# Designing a minibinder against CsgC

The target is the curli assembly protein CsgC from Pusillimonas: MNIDADIQVWLETAQRTQPQIIVPYVKSSTETTLKYVVEAHRSAAQGNSRLRQGGTIHLTADQATALGTLALTRSAQDTCEVTLTLRSADNTERKFQLPCPGFTPET

The starting binder has 65 residues: GSKEFEELIITHEDGRKLEVEIDAESLFDEMIYNVKVFVDGKKVKEMKLNQEEKLEFILKVVANN

Computed backbone of the complex, before any changes:
Amino acid sequence: MNIDADIQVWLETAQRTQPQIIVPYVKSSTETTLKYVVEAHRSAAQGNSRLRQGGTIHLTADQATALGTLALTRSAQDTCEVTLTLRSADNTERKFQLPCPGFTPET
Amino acid sequence: GSKEFEELIITHEDGRKLEVEIDAESLFDEMIYNVKVFVDGKKVKEMKLNQEEKLEFILKVVANN
């Protein structure tokens, strides 16, 4: 399924060992300024965690831009999702739901 | 970029709750992170950290919870 042609989002793993470090990226076809919120939700047998990060980002056309870093401790049975919310200056909002990338289990 | 924020909420299986709230500001061309830590709704710690210290603190919290 294609992502919207004007904005692309994805996750990259910066560290696969625990704690996993995930970097969200965004690329826009046009130069623009957006407000963003990245949320990560992990559900585990020992408890749940929620991470939120946000700010304002200035995007250069067609250049991938990192939005921050997400640090997570995970096990194989945990659920994990990342939600990215982007808001333009005219208050148009876009939401993207992405599965968390794979990780190396704790040894 | 303007103000950045970060929030981490960990709810343990026994109902205990750990919250970390972070607000970033720029001071003299450095990013300063104001970090507040709450345990079961009560603030137990407040710190000002640079970027390296903030990342190290978050990694430690995540690894221990």
């Amino acid at each position: 399924m294609n992502i919207d042609a004007d904005i692309q989002v994805w996750l990259e793993t910066a560290q696969r060992t625990q704690p996993q470090i995930i970097v969200p990226y965004v690329k826009s076809s046009t130069e623009t300024t957006l407000k963003y919120v990245v949320e990560a939700h992990r559900s585990a047998a020992q408890g749940n965690s929620r991470l939120r990060q946000g700010g304002t980002i200035h995007l250069t056309a067609d250049q991938a831009t990192a939005l921050g870093t997400l640090a997570l401790t995970r096990s194989a049975q945990d659920t994990c999702e990342v939600t990215l919310t982007l808001r333009s200056a005219d208050n148009t909002e876009r939401k993207f739901q992405l599965p968390c990338p794979g990780f190396t289990p704790e040894t | 970029g303007s103000k950045e924020f970060e929030e981490l909420i960990i709810t343990h299986e026994d109902g205990r709750k750990l919250e970390v709230e972070i607000d970033a500001e720029s001071l003299f061309d450095e990013m300063i992170y104001n970090v507040k830590v709450f345990v079961d709704g009560k603030k137990v710690k407040e710190m000002k950290l640079n970027q390296e210290e903030k990342l190290e603190f978050i990694l430690k919290v995540v690894a221990n919870n």

The binder's first strand pairs with the target strand running from N48 to G54, while its helix lies against target P19, I21 and A71 to T73. All structures and binding effects here come from computation, and none has been measured.

Every substitution is in the binder. Each design is compared with its parent, the best design up to that point, and its substitutions carry forward only where stated.

## E to V at position 6, E to Q at position 13

What happens when these glutamates lose their charge? Computed binding stays about level. On the strand, V6 still touches target Q53 but gives up the hydrogen bond to it and the contact with L51. In the following loop, Q13 holds target Q46 as E13 does. Neither charge seems essential.

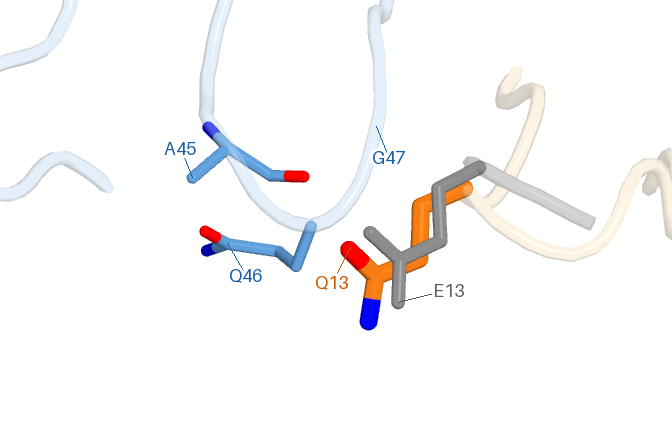
E to Q at binder position 13 near target A45, Q46 and G47, with the old side chain gray, the new one orange and target residues blue. Here and below, any dashes link polar atoms that lie close in one sampled model; the text counts only contacts that most of the models share.

## F to M at position 5, E to R at 6, E to D at 7, I to L at 58

How do three strand substitutions fare alongside one in the helix? Computed binding goes down sharply, and no reliable complex emerges. In the parent, F5 lies across target R52 to G54, E6 bonds to Q53, and E7 forms salt bridges with R50 and R52, while I58 only grazes A71. The strand is the likelier cause, though no substitution is isolated.

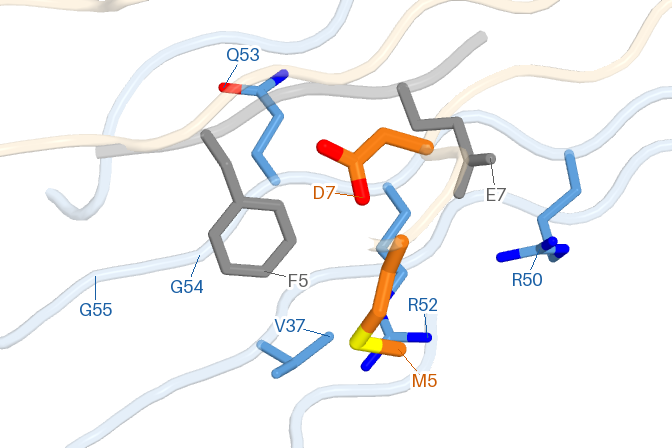
F to M at binder position 5 and E to D at 7, with target V37, R50 and R52 to G55.

## L to Q at position 8

Can this strand position take a polar side chain? The substitution is predicted to weaken binding. Q8 rests against target L51 just as L8 does, but an amide is probably a poorer partner for that hydrophobic side chain.

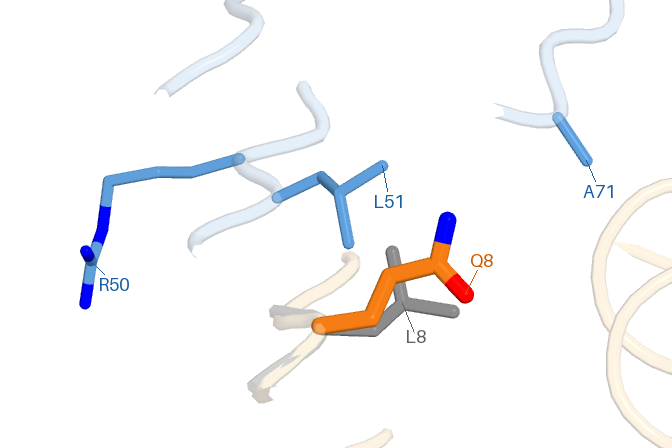
L to Q at binder position 8, with target R50, L51 and A71.

## F to S at position 5, L to D at 8

What if both hydrophobic residues become small and polar? The modelled interface deteriorates severely, leaving the binder's placement uncertain. Serine cannot cover target R52 to G54 as the ring does, and aspartate would bring charge beside L51. Either could be responsible.

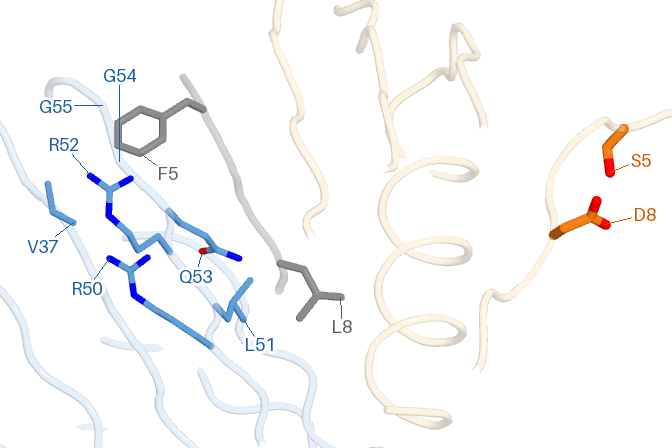
F to S at binder position 5 and L to D at 8, laid onto the parent's pose, with target V37 and R50 to G55.

## T to V at position 11, L to V at 59

How does valine serve in the strand and helix? The pair is predicted to impair binding. V11 loses the backbone hydrogen bond to target N48. The shorter V59 leaves target P19 and hardly reaches I21, so both ends of the pair give something up.

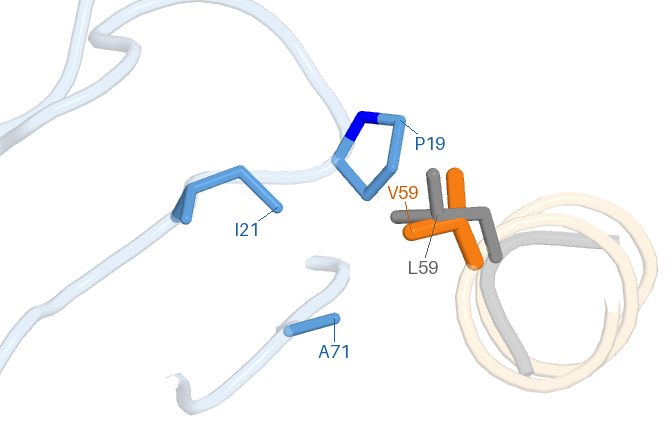
L to V at binder position 59, with target P19, I21 and A71.

## E to R at position 6, I to V at 9, L to M at 59, V to L at 62

What follows a charge reversal with three hydrophobic swaps? Computed binding falls steeply, with no dependable pose. R6 would add positive charge near target R50 and R52, and L62 would add bulk where V62 meets A71 to T73. Their effects cannot be separated from those of the other swaps.

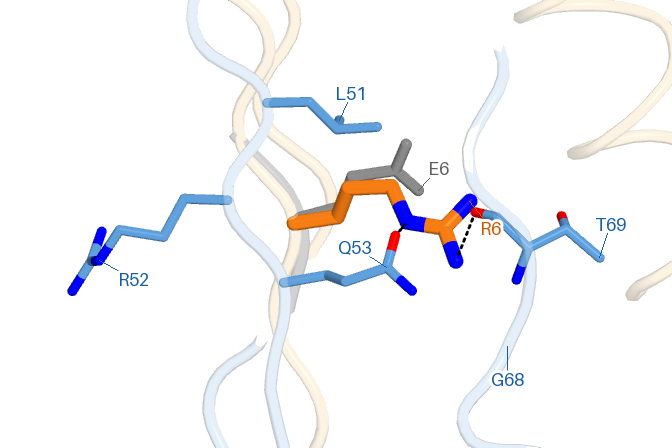
E to R at binder position 6, with target L51 to Q53, G68 and T69.

## E to H at position 4, E to S at 7

Do these acidic residues matter? Predicted binding hardly moves. S7 keeps the backbone bond to target R52 but loses the salt bridges, and binder E6 loses its bond to Q53. H4 gains a hydrogen bond to the backbone of target G54, which may compensate.

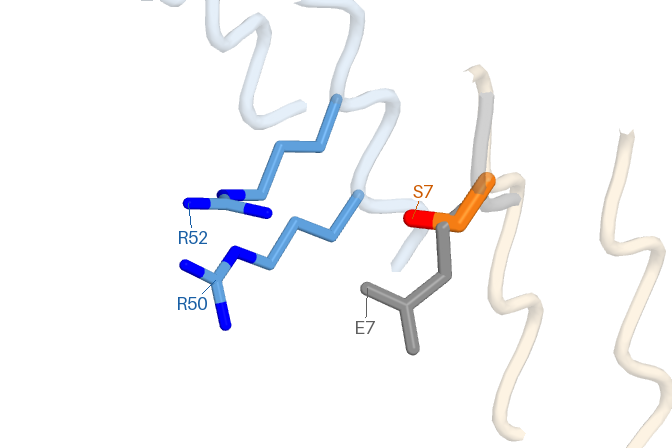
E to S at binder position 7, with target R50 and R52.

## G to D at position 1, E to Q at 6, E to K at 13, V to K at 39

What does redistributing charge do? The modelled interface is about as good as before. D1 gains a backbone hydrogen bond to target T56, Q6 keeps the bond to Q53 but leaves L51, and K13 still holds Q46. Position 39 stays clear of the target.

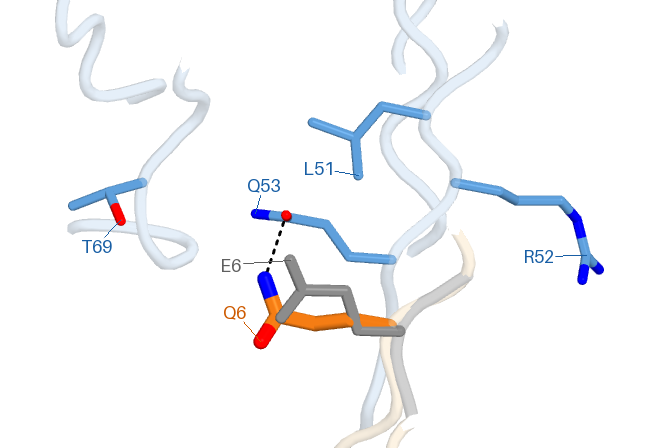
E to Q at binder position 6, with target L51 to Q53 and T69.

## E to T at position 6

How does threonine fare here? It is predicted to strengthen binding, and this design becomes the parent. T6 touches target Q53 without the hydrogen bond or the L51 contact, while binder A63 now meets P19. Threonine suits strands, but so does valine, which brought no gain in its paired design. The contacts leave the difference largely unexplained.

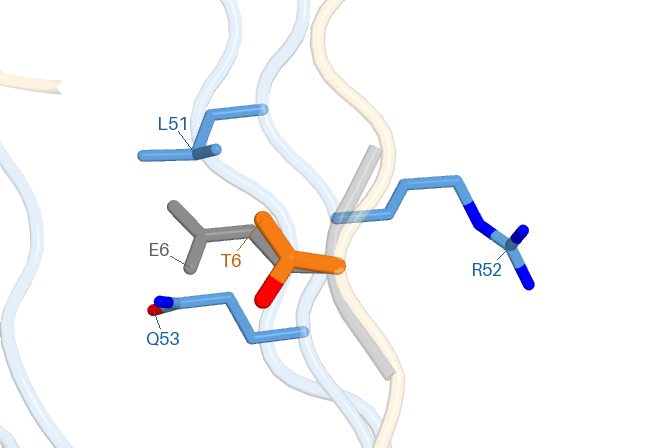
E to T at binder position 6, with target L51, R52 and Q53.

## I to E at position 9, A to E at 63

What do added glutamates contribute? Computed binding is essentially unchanged. E9 keeps the backbone bond to target R50 and adds a salt bridge, while E63 touches P19 as alanine does. Water may compete with the new charge pairing, limiting its value.

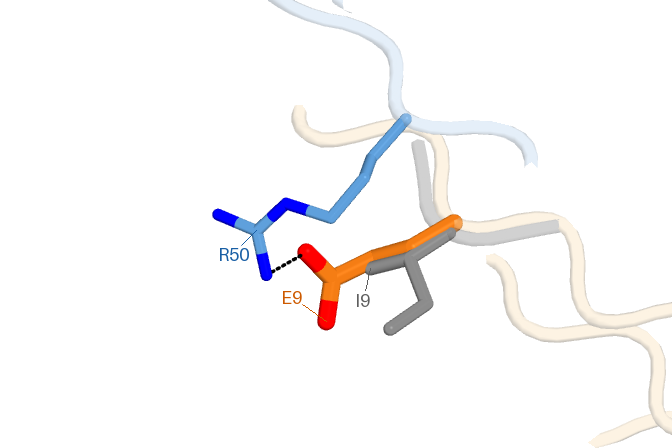
I to E at binder position 9, with target R50.

## S to T at position 2, F to E at 5, I to A at 9, L to Y at 59

How does the binder respond across loop, strand and helix? The design is predicted to weaken binding greatly, and its pose is unresolved. It removes the ring lying on target Q53 and G54 and puts a larger one beside I21. Every design replacing F5 fares this way, though always with other substitutions present.

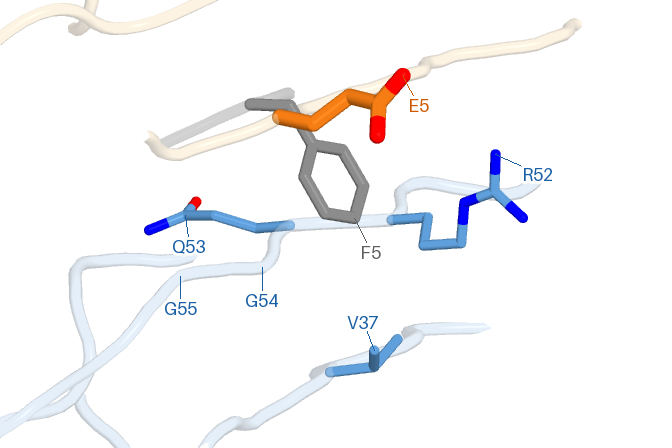
F to E at binder position 5, with target V37 and R52 to G55.

## S to D at position 2

Does an acid suit the opening loop? Predicted binding holds steady. D2 sits more closely against target T56 than serine does, while binder A63 loses P19. These may be minor contacts at the interface's edges.

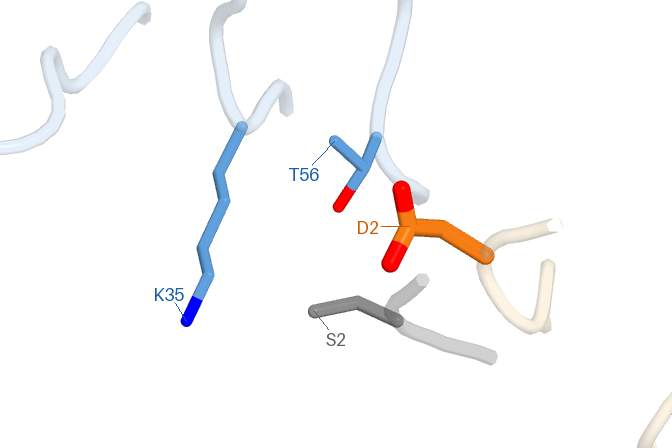
S to D at binder position 2, with target K35 and T56.

## L to F at position 8, E to Q at 13

What happens with a ring in the strand and an amide in the loop? The modelled interface deteriorates markedly. F8 still meets target L51 and Q13 still holds Q46, but binder A63 leaves P19. Since Q13 was tolerated earlier, a poor fit of the ring is the likelier cause.

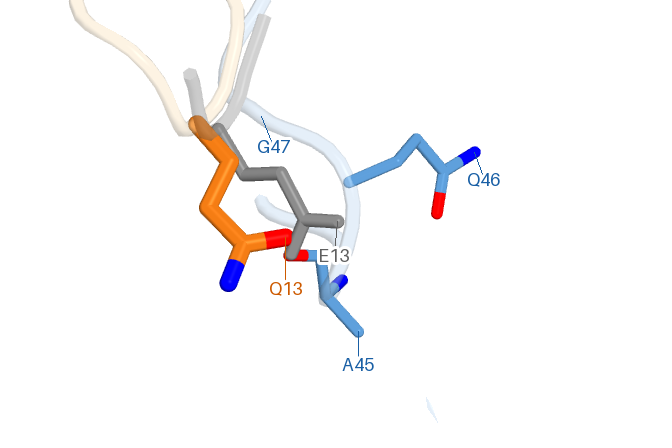
E to Q at binder position 13, with target A45, Q46 and G47.

## L to A at position 8, I to L at 9, E to H at 13, L to K at 59

How do these four work together? They are predicted to impair binding severely, and the binder finds no convincing position. A8 would offer target L51 little surface, and K59 would put charge beside I21. Both are plausible causes, but neither is tested alone.

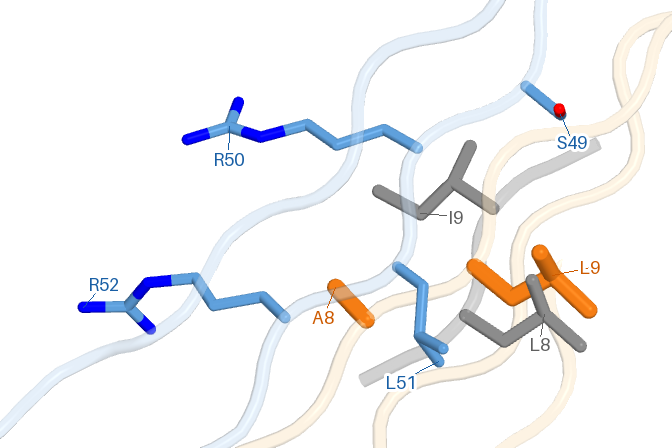
L to A at binder position 8 and I to L at 9, with target S49 to R52.

## S to V at position 2, V to A at 62

What comes of moving a valine from helix to loop? Computed binding goes down. V2, like serine, only brushes target T56. A62 keeps the backbone bond to T73, touches A71 and L72, and gains P19, but no longer nestles against T73. It may underfill this spot.

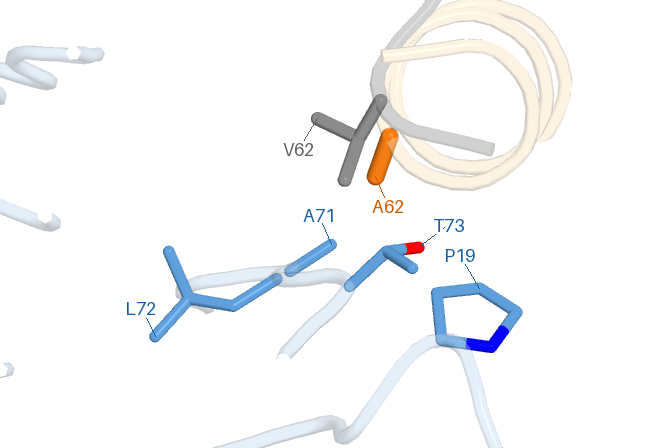
V to A at binder position 62, with target P19 and A71 to T73.

## V to F at position 62

How does an aromatic side chain fit here? It is predicted to weaken binding considerably. F62 keeps target A71, L72 and the backbone bond to T73, but trades packing against T73 for L51, while binder A63 loses P19. The ring probably crowds the site and shifts the helix.

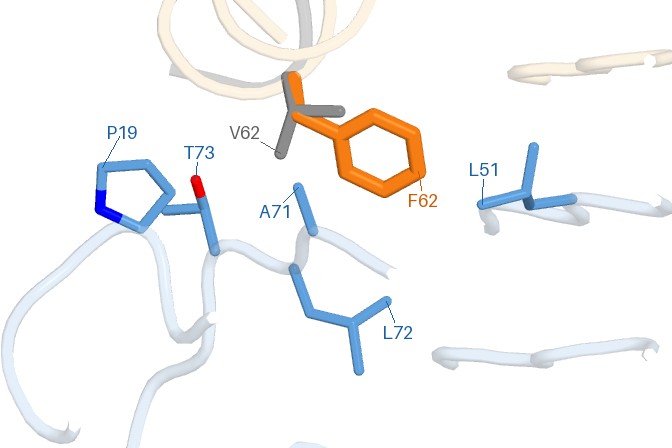
V to F at binder position 62, with target P19, L51 and A71 to T73.

## E to K at position 13, L to I at 59

What do lysine in the loop and isoleucine in the helix bring? The modelled interface improves, and both carry forward. K13 holds target Q46 as before. I59 reaches P19 as well as I21, and binder L55 now meets T69. The helix may sit better, though the credit belongs to the pair.

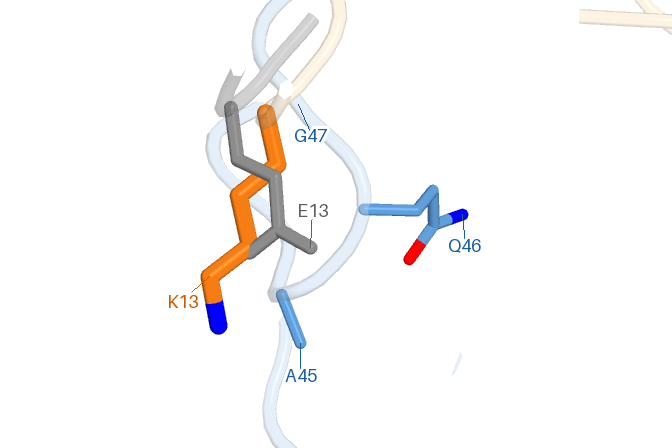
E to K at binder position 13, with target A45, Q46 and G47.

## G to D at position 1, T to N at 11, L to H at 55, I to M at 58

How does this largely polar set fare? Computed binding goes up, and all four enter the parent. N11 keeps the backbone bond to target N48 and adds another hydrogen bond, as amides readily do. D1 makes no lasting contact, H55 loosens from T69, and M58 skims L51 instead of A71. N11 offers the clearest explanation but is not isolated.

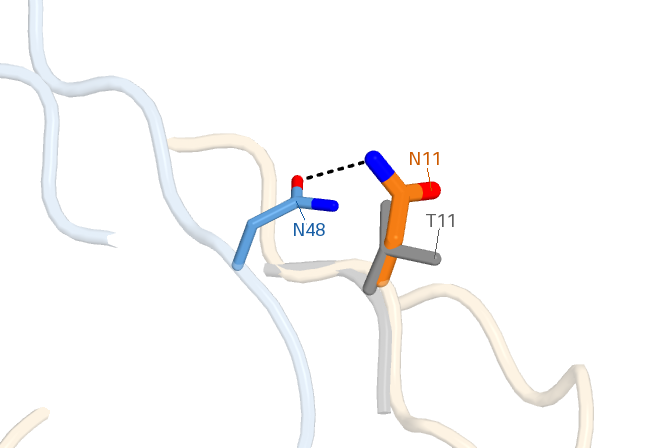
T to N at binder position 11, with target N48.

## L to I at position 27, D to G at 29

What happens in the second strand and its adjoining loop? Predicted binding stays much the same. Neither position has a steady target contact before or after, which probably explains the indifference.

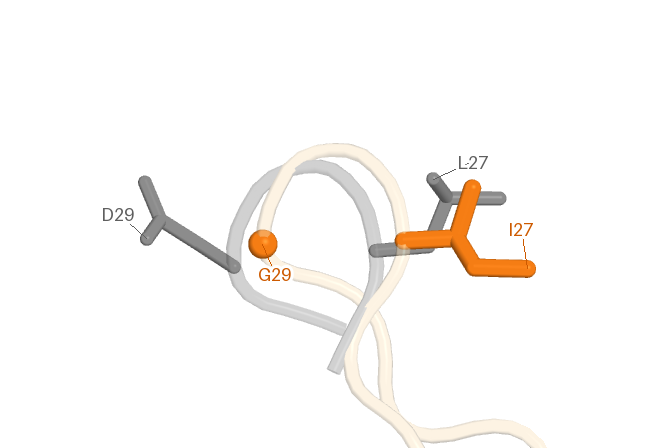
L to I at binder position 27 and D to G at 29, with no target residue close enough to draw.

## What this target wants from a binder

The best design carries D1, T6, N11, K13, H55, M58 and I59: DSKEFTELIINHKDGRKLEVEIDAESLFDEMIYNVKVFVDGKKVKEMKLNQEEKHEFMIKVVANN

Its interface is confidently modelled, and it is predicted to bind far more strongly than the starting binder.

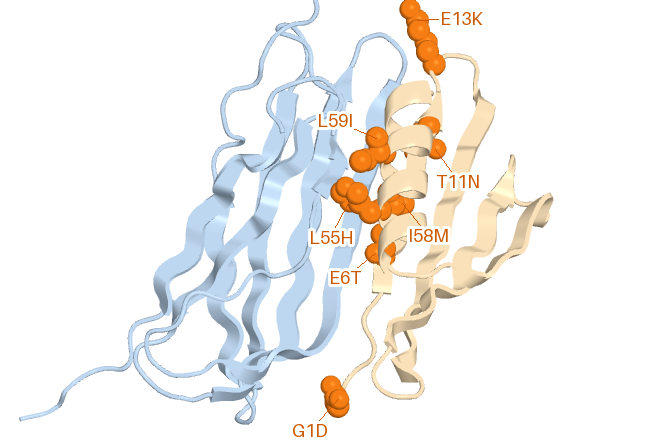
The final complex, with the target pale blue, the binder pale orange and side chains that differ from the start as orange spheres.

The predictions favor an intact strand pairing, with binder positions 5, 7, 9, 11 and 13 bonding through their backbones to target G54, R52, R50, N48 and Q46. Along it they prefer F5 over R52 to G54, a small polar T6 beside Q53, and a medium-sized aliphatic L8 against L51. N11, which can hydrogen-bond to N48, belongs to a favorable combination. Position 13 accepts either charge, and salt bridges to the target's arginines appear optional.

On the helix, the predictions favor closely fitted hydrophobic side chains: isoleucine at 59 by target P19, and valine at 62 against A71 to T73. They argue against polarity at 8 and a ring at 62 and, less directly, against replacing F5, placing arginine at 6, or resizing the side chains at 8 and 59.